Tuning a minibinder against a Bacteroidales serine acetyltransferase

A methionine on a loop of the target, a serine acetyltransferase from Bacteroidales, lay among the aromatic side chains of a 69-residue minibinder. All structures and binding effects described here were computed, and none was measured.

Target sequence: MAVKELFTFILSDYQRYKGVMGGVKNIVTYLLFGFDHRFNYCFWLRLASQKNLLFPLAIWMHRRLSKKYGIQIPRRCKIGYGFYIGHGIGIVINGGTVIGNNVNISQFLTIGSNKGTPAVIGDNVYIGPNVCIVEDVHIGNNATIGAGSVCTRRSYRCRRSGESDFVQGTGKIYKRPLRC

Starting binder sequence: QPPRFSFEGFANAFFAVQKAVKKKKTDEDANKAYELLQEIAQNEDFVLPEQTYAQADELIRQYKALKAQ

Predicted complex (target, then binder):
């Protein structure tokens, strides 16, 4: 993956936290003086996901921050653009999980797999706090997963008519609002 | 169904228009980036933070004014 592509991933995350596009100087300033552990974790996670000039440092930093913050997102997890962590604590994600673009996750999220295919999360998904997602789950685009949901063996697809597929388990899944 | 727009496409268009506005120059490549940025900003399925959209909208206004000169 090219250096430009890696920067684009970092920028895409940055703008989710800052709400504005910025250059390298803006991103580095936020990393050093913003004191936002959620962005800082994502920054080192992105750098640890592929080879680059900072790769050895990124591997080490990702491991340290994972322990420090209680966030376990493996560096090889496939995560699309614009990844956002609402509250960065108690998060455990299986490394085989695929996460789309513009996804929000919340505290105490568990995405696990026992004997099946790791979960696939679509684009523009909001995942509320205390959610558990197991194997063989496909969350469709534009879905909202309500707090405390247990998502089991069901595929979800976004329906443009405002309909939502239900996940077997507790809690509710709501369509994530699109920009109005 | 594949997404119609990507963040990479948005970022490339955004920075191309920003560069053109800073240089106060319009050319074919900047015009293409401007049109793409407008299309992305109006797309209901492409989602960005509200402030990021505001930033893009301001850039669009600046380039439009530059074209009108």

That methionine was M21. It was contacted by F7, F10, F14 and F15 from the binder's first helix and by T52 and Q55 from its third. The binder loop preceding the third helix also reached the target, through D45, V47 and P49. A script chose the mutations, and each mutant was compared with the parent sequence, meaning the best design up to that point.

The first mutant combined N12D and E44P. Binder N12, in the first helix, had only grazed target K4, and E44, in the loop, had only grazed target L178. Per the model, the pair probably enhanced recognition of the target, and this mutant became the parent sequence. D12 formed a salt bridge with K4, while P44 made no lasting contact. A carboxylate beside a lysine offered a plausible explanation, although proline might also have helped by stiffening the loop.

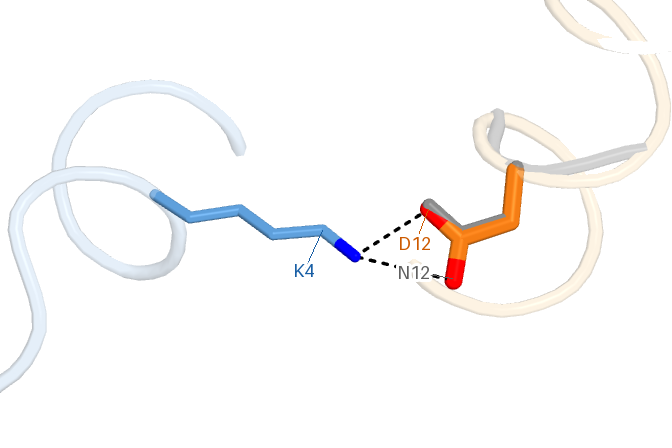
N12D beside target K4, with the old side chain in gray, the new one in orange and target residues in blue. Only one of the repeated predictions is pictured each time, with dashes for its possible hydrogen bonds; the text goes by what most predictions agree on, which may be fewer bonds.

F7H was paired with P49L. Binder F7 had nestled among target T8, L11, S12, Q15, M21 and Y81, and P49 had rested against target Q15, R16 and G19. Predicted binding by this variant trailed that of the parent sequence by a wide margin. The model could not place the binder reliably, leaving no new contacts to interpret. Histidine, smaller and more polar than phenylalanine, may have suited the pocket poorly, but the loop mutation could also have been responsible.

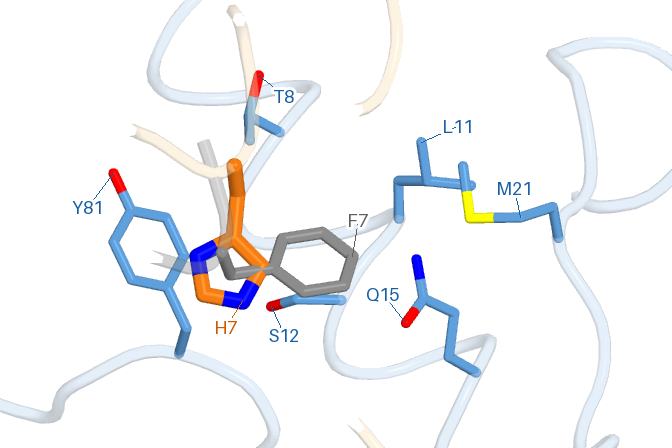
F7H among target T8, L11, S12, Q15, M21 and Y81.

F7Y added a hydroxyl to the same binder ring, and Q51L replaced a third-helix glutamine that had lain against target G19. Once both were introduced, the modelled interaction weakened. Y7 kept target T8, S12, M21 and Y81 but lost L11 and Q15, and L51 leaned on target V20. Binder V47 gained a backbone hydrogen bond to target N102, while binder E8 lost touch with target T8. The hydroxyl may have kept the ring from seating fully.

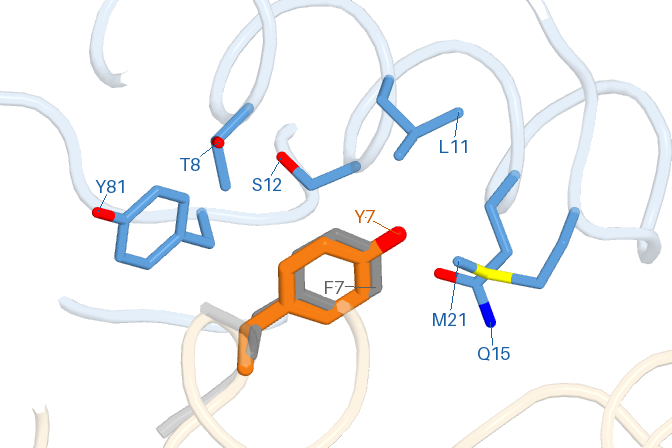
F7Y among target T8, L11, S12, Q15, M21 and Y81.

F7M and Q51M put methionine in place of both the binder's pocket phenylalanine and its glutamine beside target G19. These mutations severely compromised predicted affinity, and no trustworthy binding mode emerged. Methionine is hydrophobic but flexible and lacks a flat face, so greasiness alone may not have been enough at position 7. Its share of the loss could not be separated from that of Q51M.

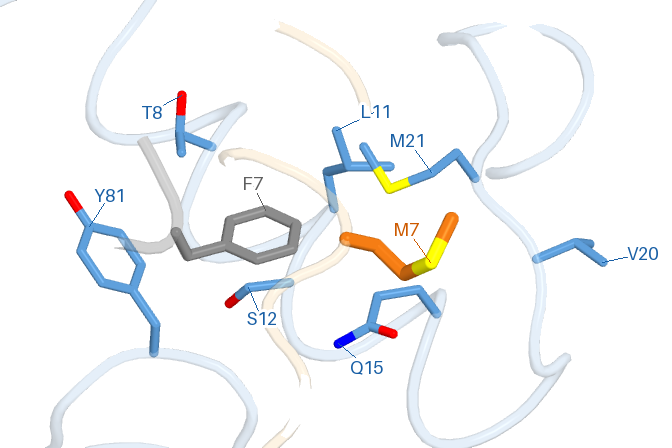
F7M, laid onto the earlier design's pose, with target T8, L11, S12, Q15, V20, M21 and Y81.

The next mutant carried L48S and Q51K. Binder L48, in the loop, had only brushed target Q15, while Q51 had contacted G19. Per the model, the pair probably impaired recognition severely. The binder shifted, leaving S48 faintly touching target N102 and N124 and K51 without a stable partner. Binder V47 gained contact with N102, but F7 lost target Q15 and Q55 lost target V20. The leucine may have supported the loop's shape, and lysine may have been unwelcome near a site rich in basic residues.

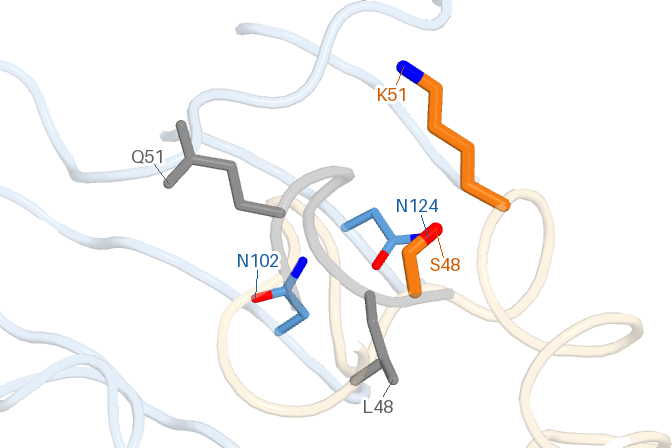
Q51K and L48S with target N102 and N124, the old binder laid onto the new pose.

A11V and F14L both altered the binder's first helix. A11 had been barely within reach of target L11 and M21, and F14 had pressed against M21. Computed binding by this variant fell short of that of the parent sequence. V11 now met both L11 and M21, and L14 retained M21. However, binder F7 lost target L11 and Q15, and binder T52 lost M21. The branched valine may have made its contacts at the expense of its neighbours' fit.

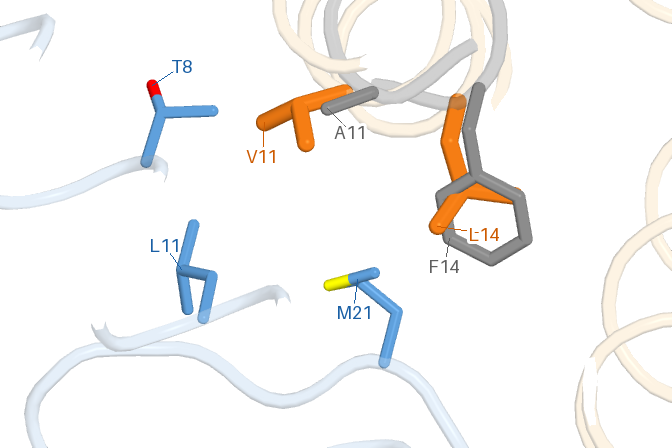
A11V and F14L near target T8, L11 and M21.

F7W enlarged the binder ring that sat between target L11, M21 and Y81, and L48A trimmed the leucine that skimmed target Q15. With these in place, the predicted interaction weakened. The binder moved, and W7 held target S12, Q15, M21 and Y81 but not T8 or L11. A48 just reached target N102, and V47 met target N101. Binder T52 lost M21, and binder E8 came close to the like-charged target E5. The indole may have been too large to sit as phenylalanine had.

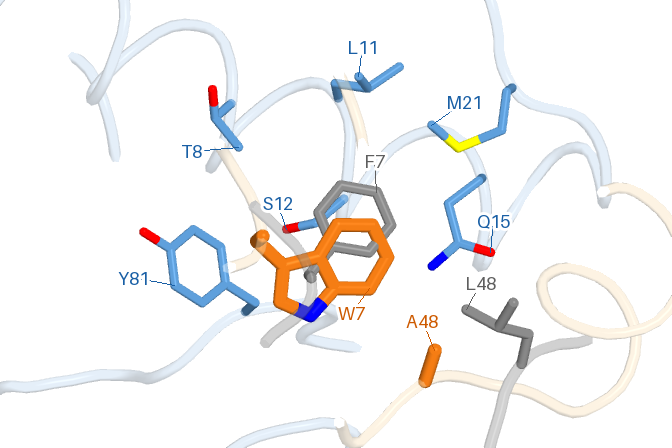
F7W and L48A, with target T8, L11, S12, Q15, M21 and Y81.

A11L, D45W and V47S came together. In the parent sequence all three binder positions had made only marginal contact: A11 with target L11 and M21, D45 with N124, and V47 with N102 and N124. The combination was predicted to compromise affinity heavily, and the model found no dependable arrangement for the complex. Crowding at position 11 or a disturbed loop was conceivable, but there were no contacts to decide between them.

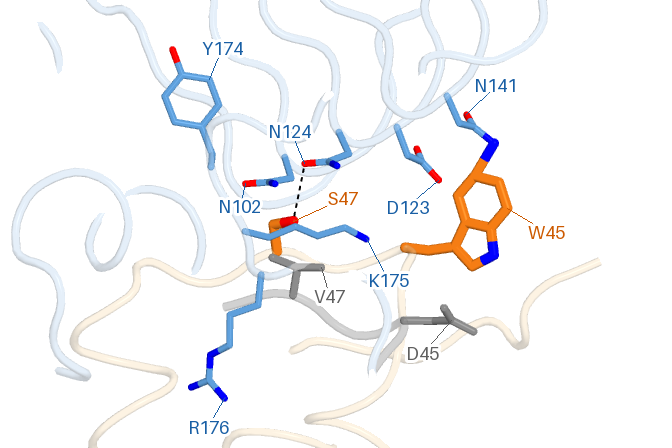
V47S and D45W near target N102, N124, Y174, K175 and R176.

A11V and F14L, at the binder positions facing target L11 and M21, returned with L48F, which replaced the leucine near target Q15. Per the model, this set probably impaired recognition greatly. V11 and L14 made the same contacts as before, and binder F7 again lost target L11. F48 only skimmed target Q15 and Y174, and the binder shifted. Because the loss exceeded that from A11V and F14L alone, the bulky ring at position 48 probably added harm in this background.

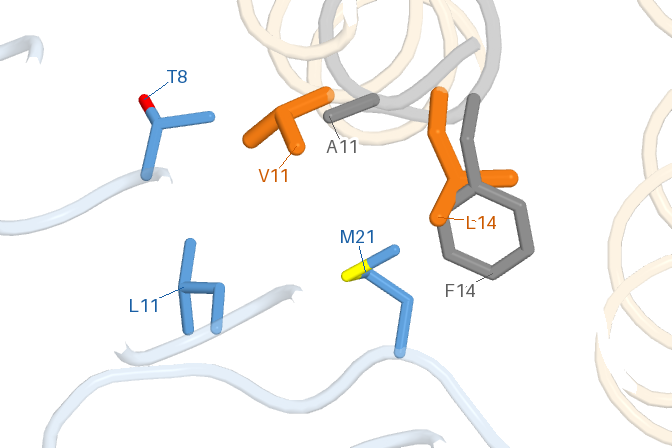
A11V and F14L with target T8, L11 and M21.

A11V was then paired with V47A. Binder A11 had lain at the fringe of target L11 and M21, and V47 at the fringe of target N102 and N124. Binding by this variant was predicted to trail that of the parent sequence. The binder was displaced, with V11 against target L11 and A47 against target L178. Every mutant that enlarged position 11 had now fared poorly, suggesting little room there, though none had altered it alone.

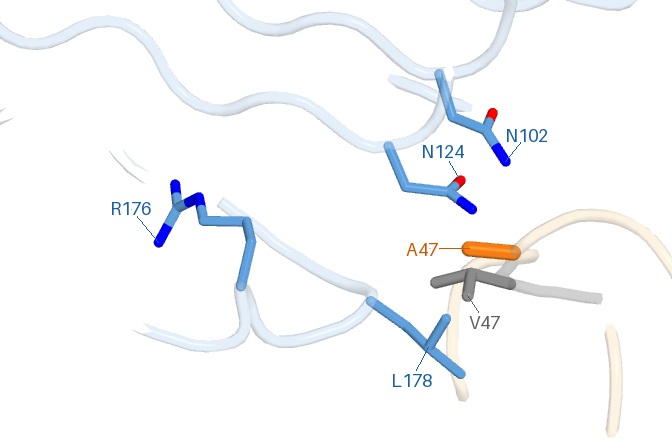
V47A near target N102, N124, R176 and L178.

F7Y, in the pocket by target L11 and M21, was tried with D45Q and E50Q. Binder D45 had grazed target N124, and E50, in the third helix, had had no regular partner. Once these were introduced, the computed interaction weakened sharply. The binder shifted, and Y7 again lacked target L11 and Q15. Q45 found no partner, and Q50 scarcely reached target P177. Removing two negative charges near a basic region of the target may have compounded a poor fit of the tyrosine.

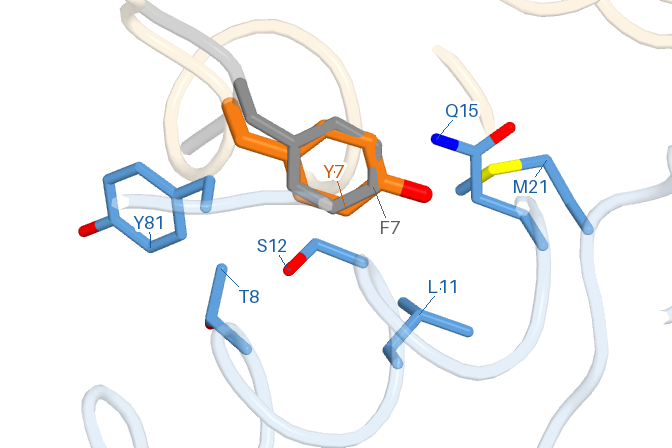
F7Y with target T8, L11, S12, Q15, M21 and Y81.

E8R reversed the charge of a first-helix binder residue that had rested on target T8, and L48I reshaped the loop leucine that brushed target Q15. The mutations boosted predicted affinity, and this mutant became the parent sequence. R8 kept T8, formed a salt bridge with target E5 and lay along target K4, despite their shared positive charge. I48 made only light contact with target Q15 and R176. The salt bridge was the likelier contributor, though neither mutation was tested alone.

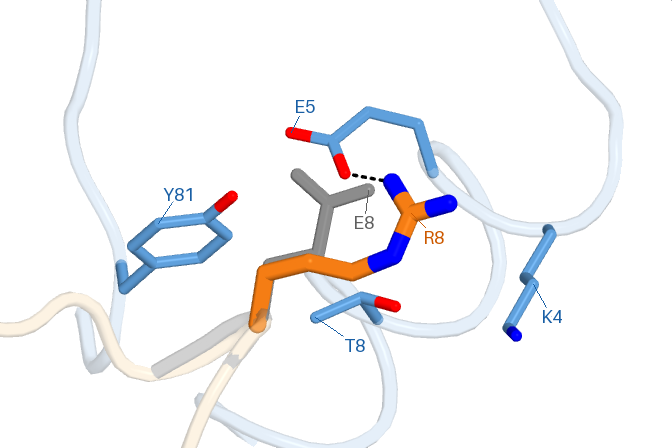
E8R among target K4, E5, T8 and Y81.

V47W, I48V and Q55W followed. Binder V47 had by then settled against target N124 and Y174, and I48 had skimmed Q15 and R176. Binder Q55 had touched target V20 and M21 and hydrogen-bonded to the M21 backbone. Per the model, the trio probably impaired recognition. W47 spread across target R16, N102, Y174, K175 and R176, and V48 still grazed Q15, but W55 kept only V20. Losing the grip on M21 may have outweighed the broader contact in the loop.

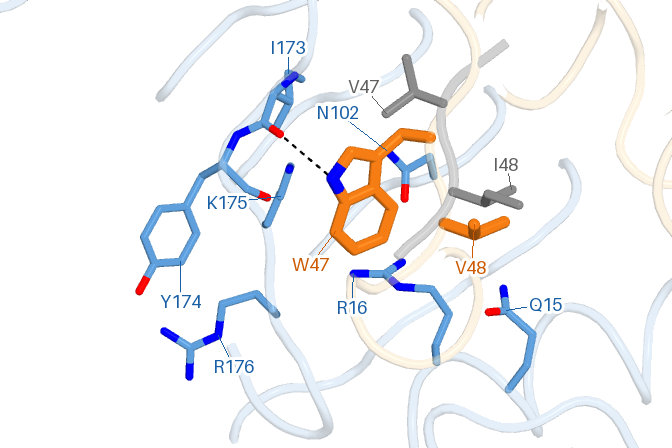
V47W and I48V near target Q15, R16, N102, Y174, K175 and R176.

P49T was combined with A56L. In this parent sequence, binder P49 had rested on target Q15 and R16, while A56, in the third helix, had made no sustained contact. Modelled binding by the variant lagged behind that of the parent sequence. T49 hydrogen-bonded to target Q15 and to the backbone of G19, and L56 remained away from the target. The binder shifted, with T52 gaining contact with Q15 and F7 losing it. The contacts did not clearly explain the decline, although the larger leucine might have disturbed the binder's own helices.

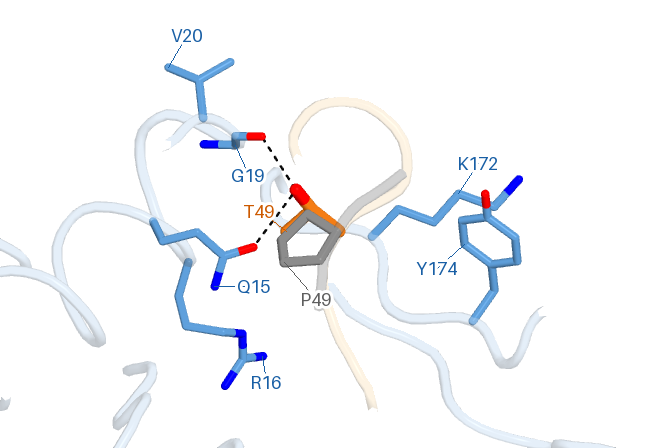
P49T near target Q15, R16, G19, V20 and Y174.

P49T, replacing the proline against target Q15 and R16, was also tried with Q51G and I60L. Binder Q51 had lain against target G19, and I60, further along the third helix, had stayed clear of the target. Once the three were introduced, the predicted interaction strengthened, and this mutant became the parent sequence. T49 made the same hydrogen bonds as before, this time also retaining target R16. G51 only brushed target G19 and V20, L60 stayed out of the interface, and binder T52 gave up one hydrogen bond to the G19 backbone. Removing the side chain at 51 may have let the threonine settle against the target loop. The two P49T mutants showed that the same hydrogen bonds could accompany opposite outcomes, depending on the other mutations.

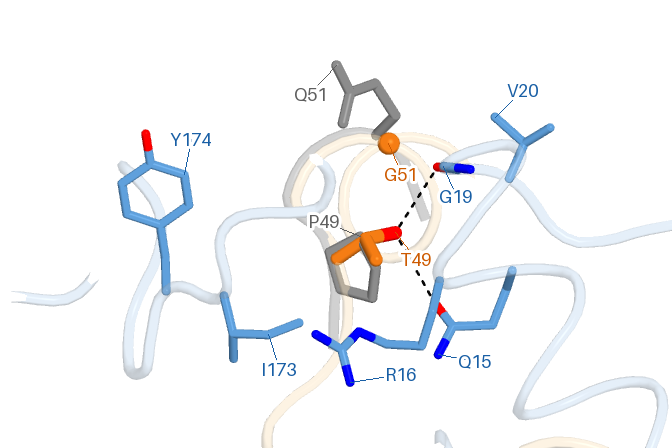
P49T and Q51G near target Q15, R16, G19, V20 and Y174.

Q42D and N43L altered the junction of the binder's second helix and loop. Q42 had been in fleeting contact with target R176 and R179, and N43 with R176. The mutations drastically compromised predicted affinity, and the model could no longer position the binder with confidence. An aspartate near two arginines might have seemed attractive, but these mutations may have disrupted the turn leaving the helix. No contacts were available to test that idea.

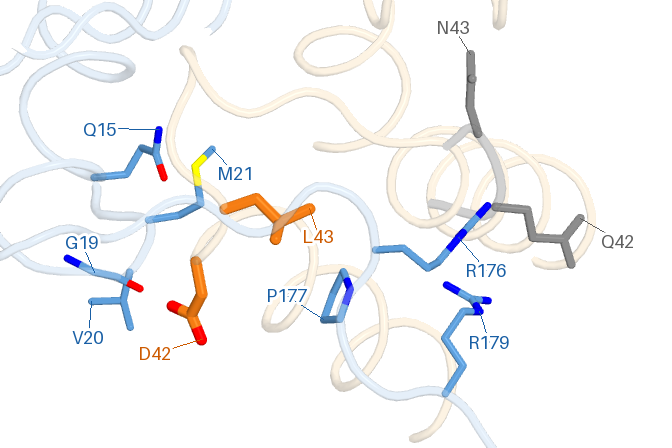
Q42D and N43L, laid onto the earlier design's pose, near target R176, P177 and R179.

The best design overall carried E8R, N12D, E44P, L48I, P49T, Q51G and I60L. It was predicted to bind far better than the starting binder, with a confidently modelled interface.

Final binder sequence: QPPRFSFRGFADAFFAVQKAVKKKKTDEDANKAYELLQEIAQNPDFVITEGTYAQADELLRQYKALKAQ

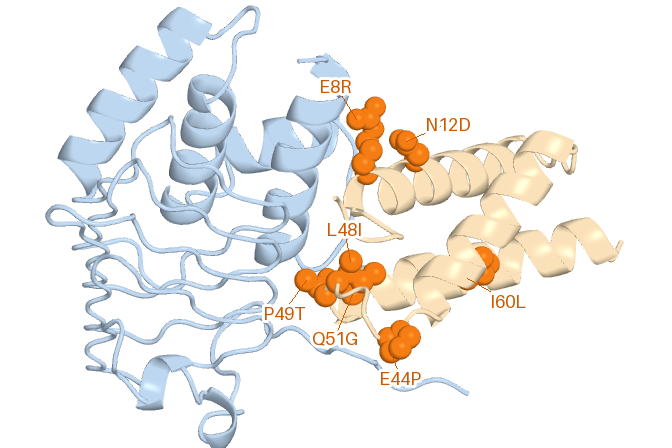
The final complex, with the target in pale blue, the binder in pale orange and side chains that differ from the start as orange spheres.

Taken together, the predictions favored a binder that enclosed target M21 with phenylalanines at positions 7, 10, 14 and 15, with F7 also reaching target L11 and Y81 and a small alanine at 11. Beside this core, they favored arginine at binder position 8 for target E5 and aspartate at 12 for target K4. Target Q15 and the backbone from G19 to M21 suited hydrogen-bonding partners, namely binder T49, T52 and Q55, with glycine at 51. At the edge of the site, the best design kept V47 against target N124 and K175, an aliphatic isoleucine at 48, and Y53 hydrogen-bonded to target R179.

The predictions disfavored mutants that replaced F7, enlarged position 11, put leucine, methionine or lysine at 51, or made 48 small or aromatic. The same held for those that removed the acids at 45 and 50, put tryptophan at 47 and 55, or altered Q42 and N43. Because mutations always came in groups, these preferences were inferences from combinations, not proven effects of single residues.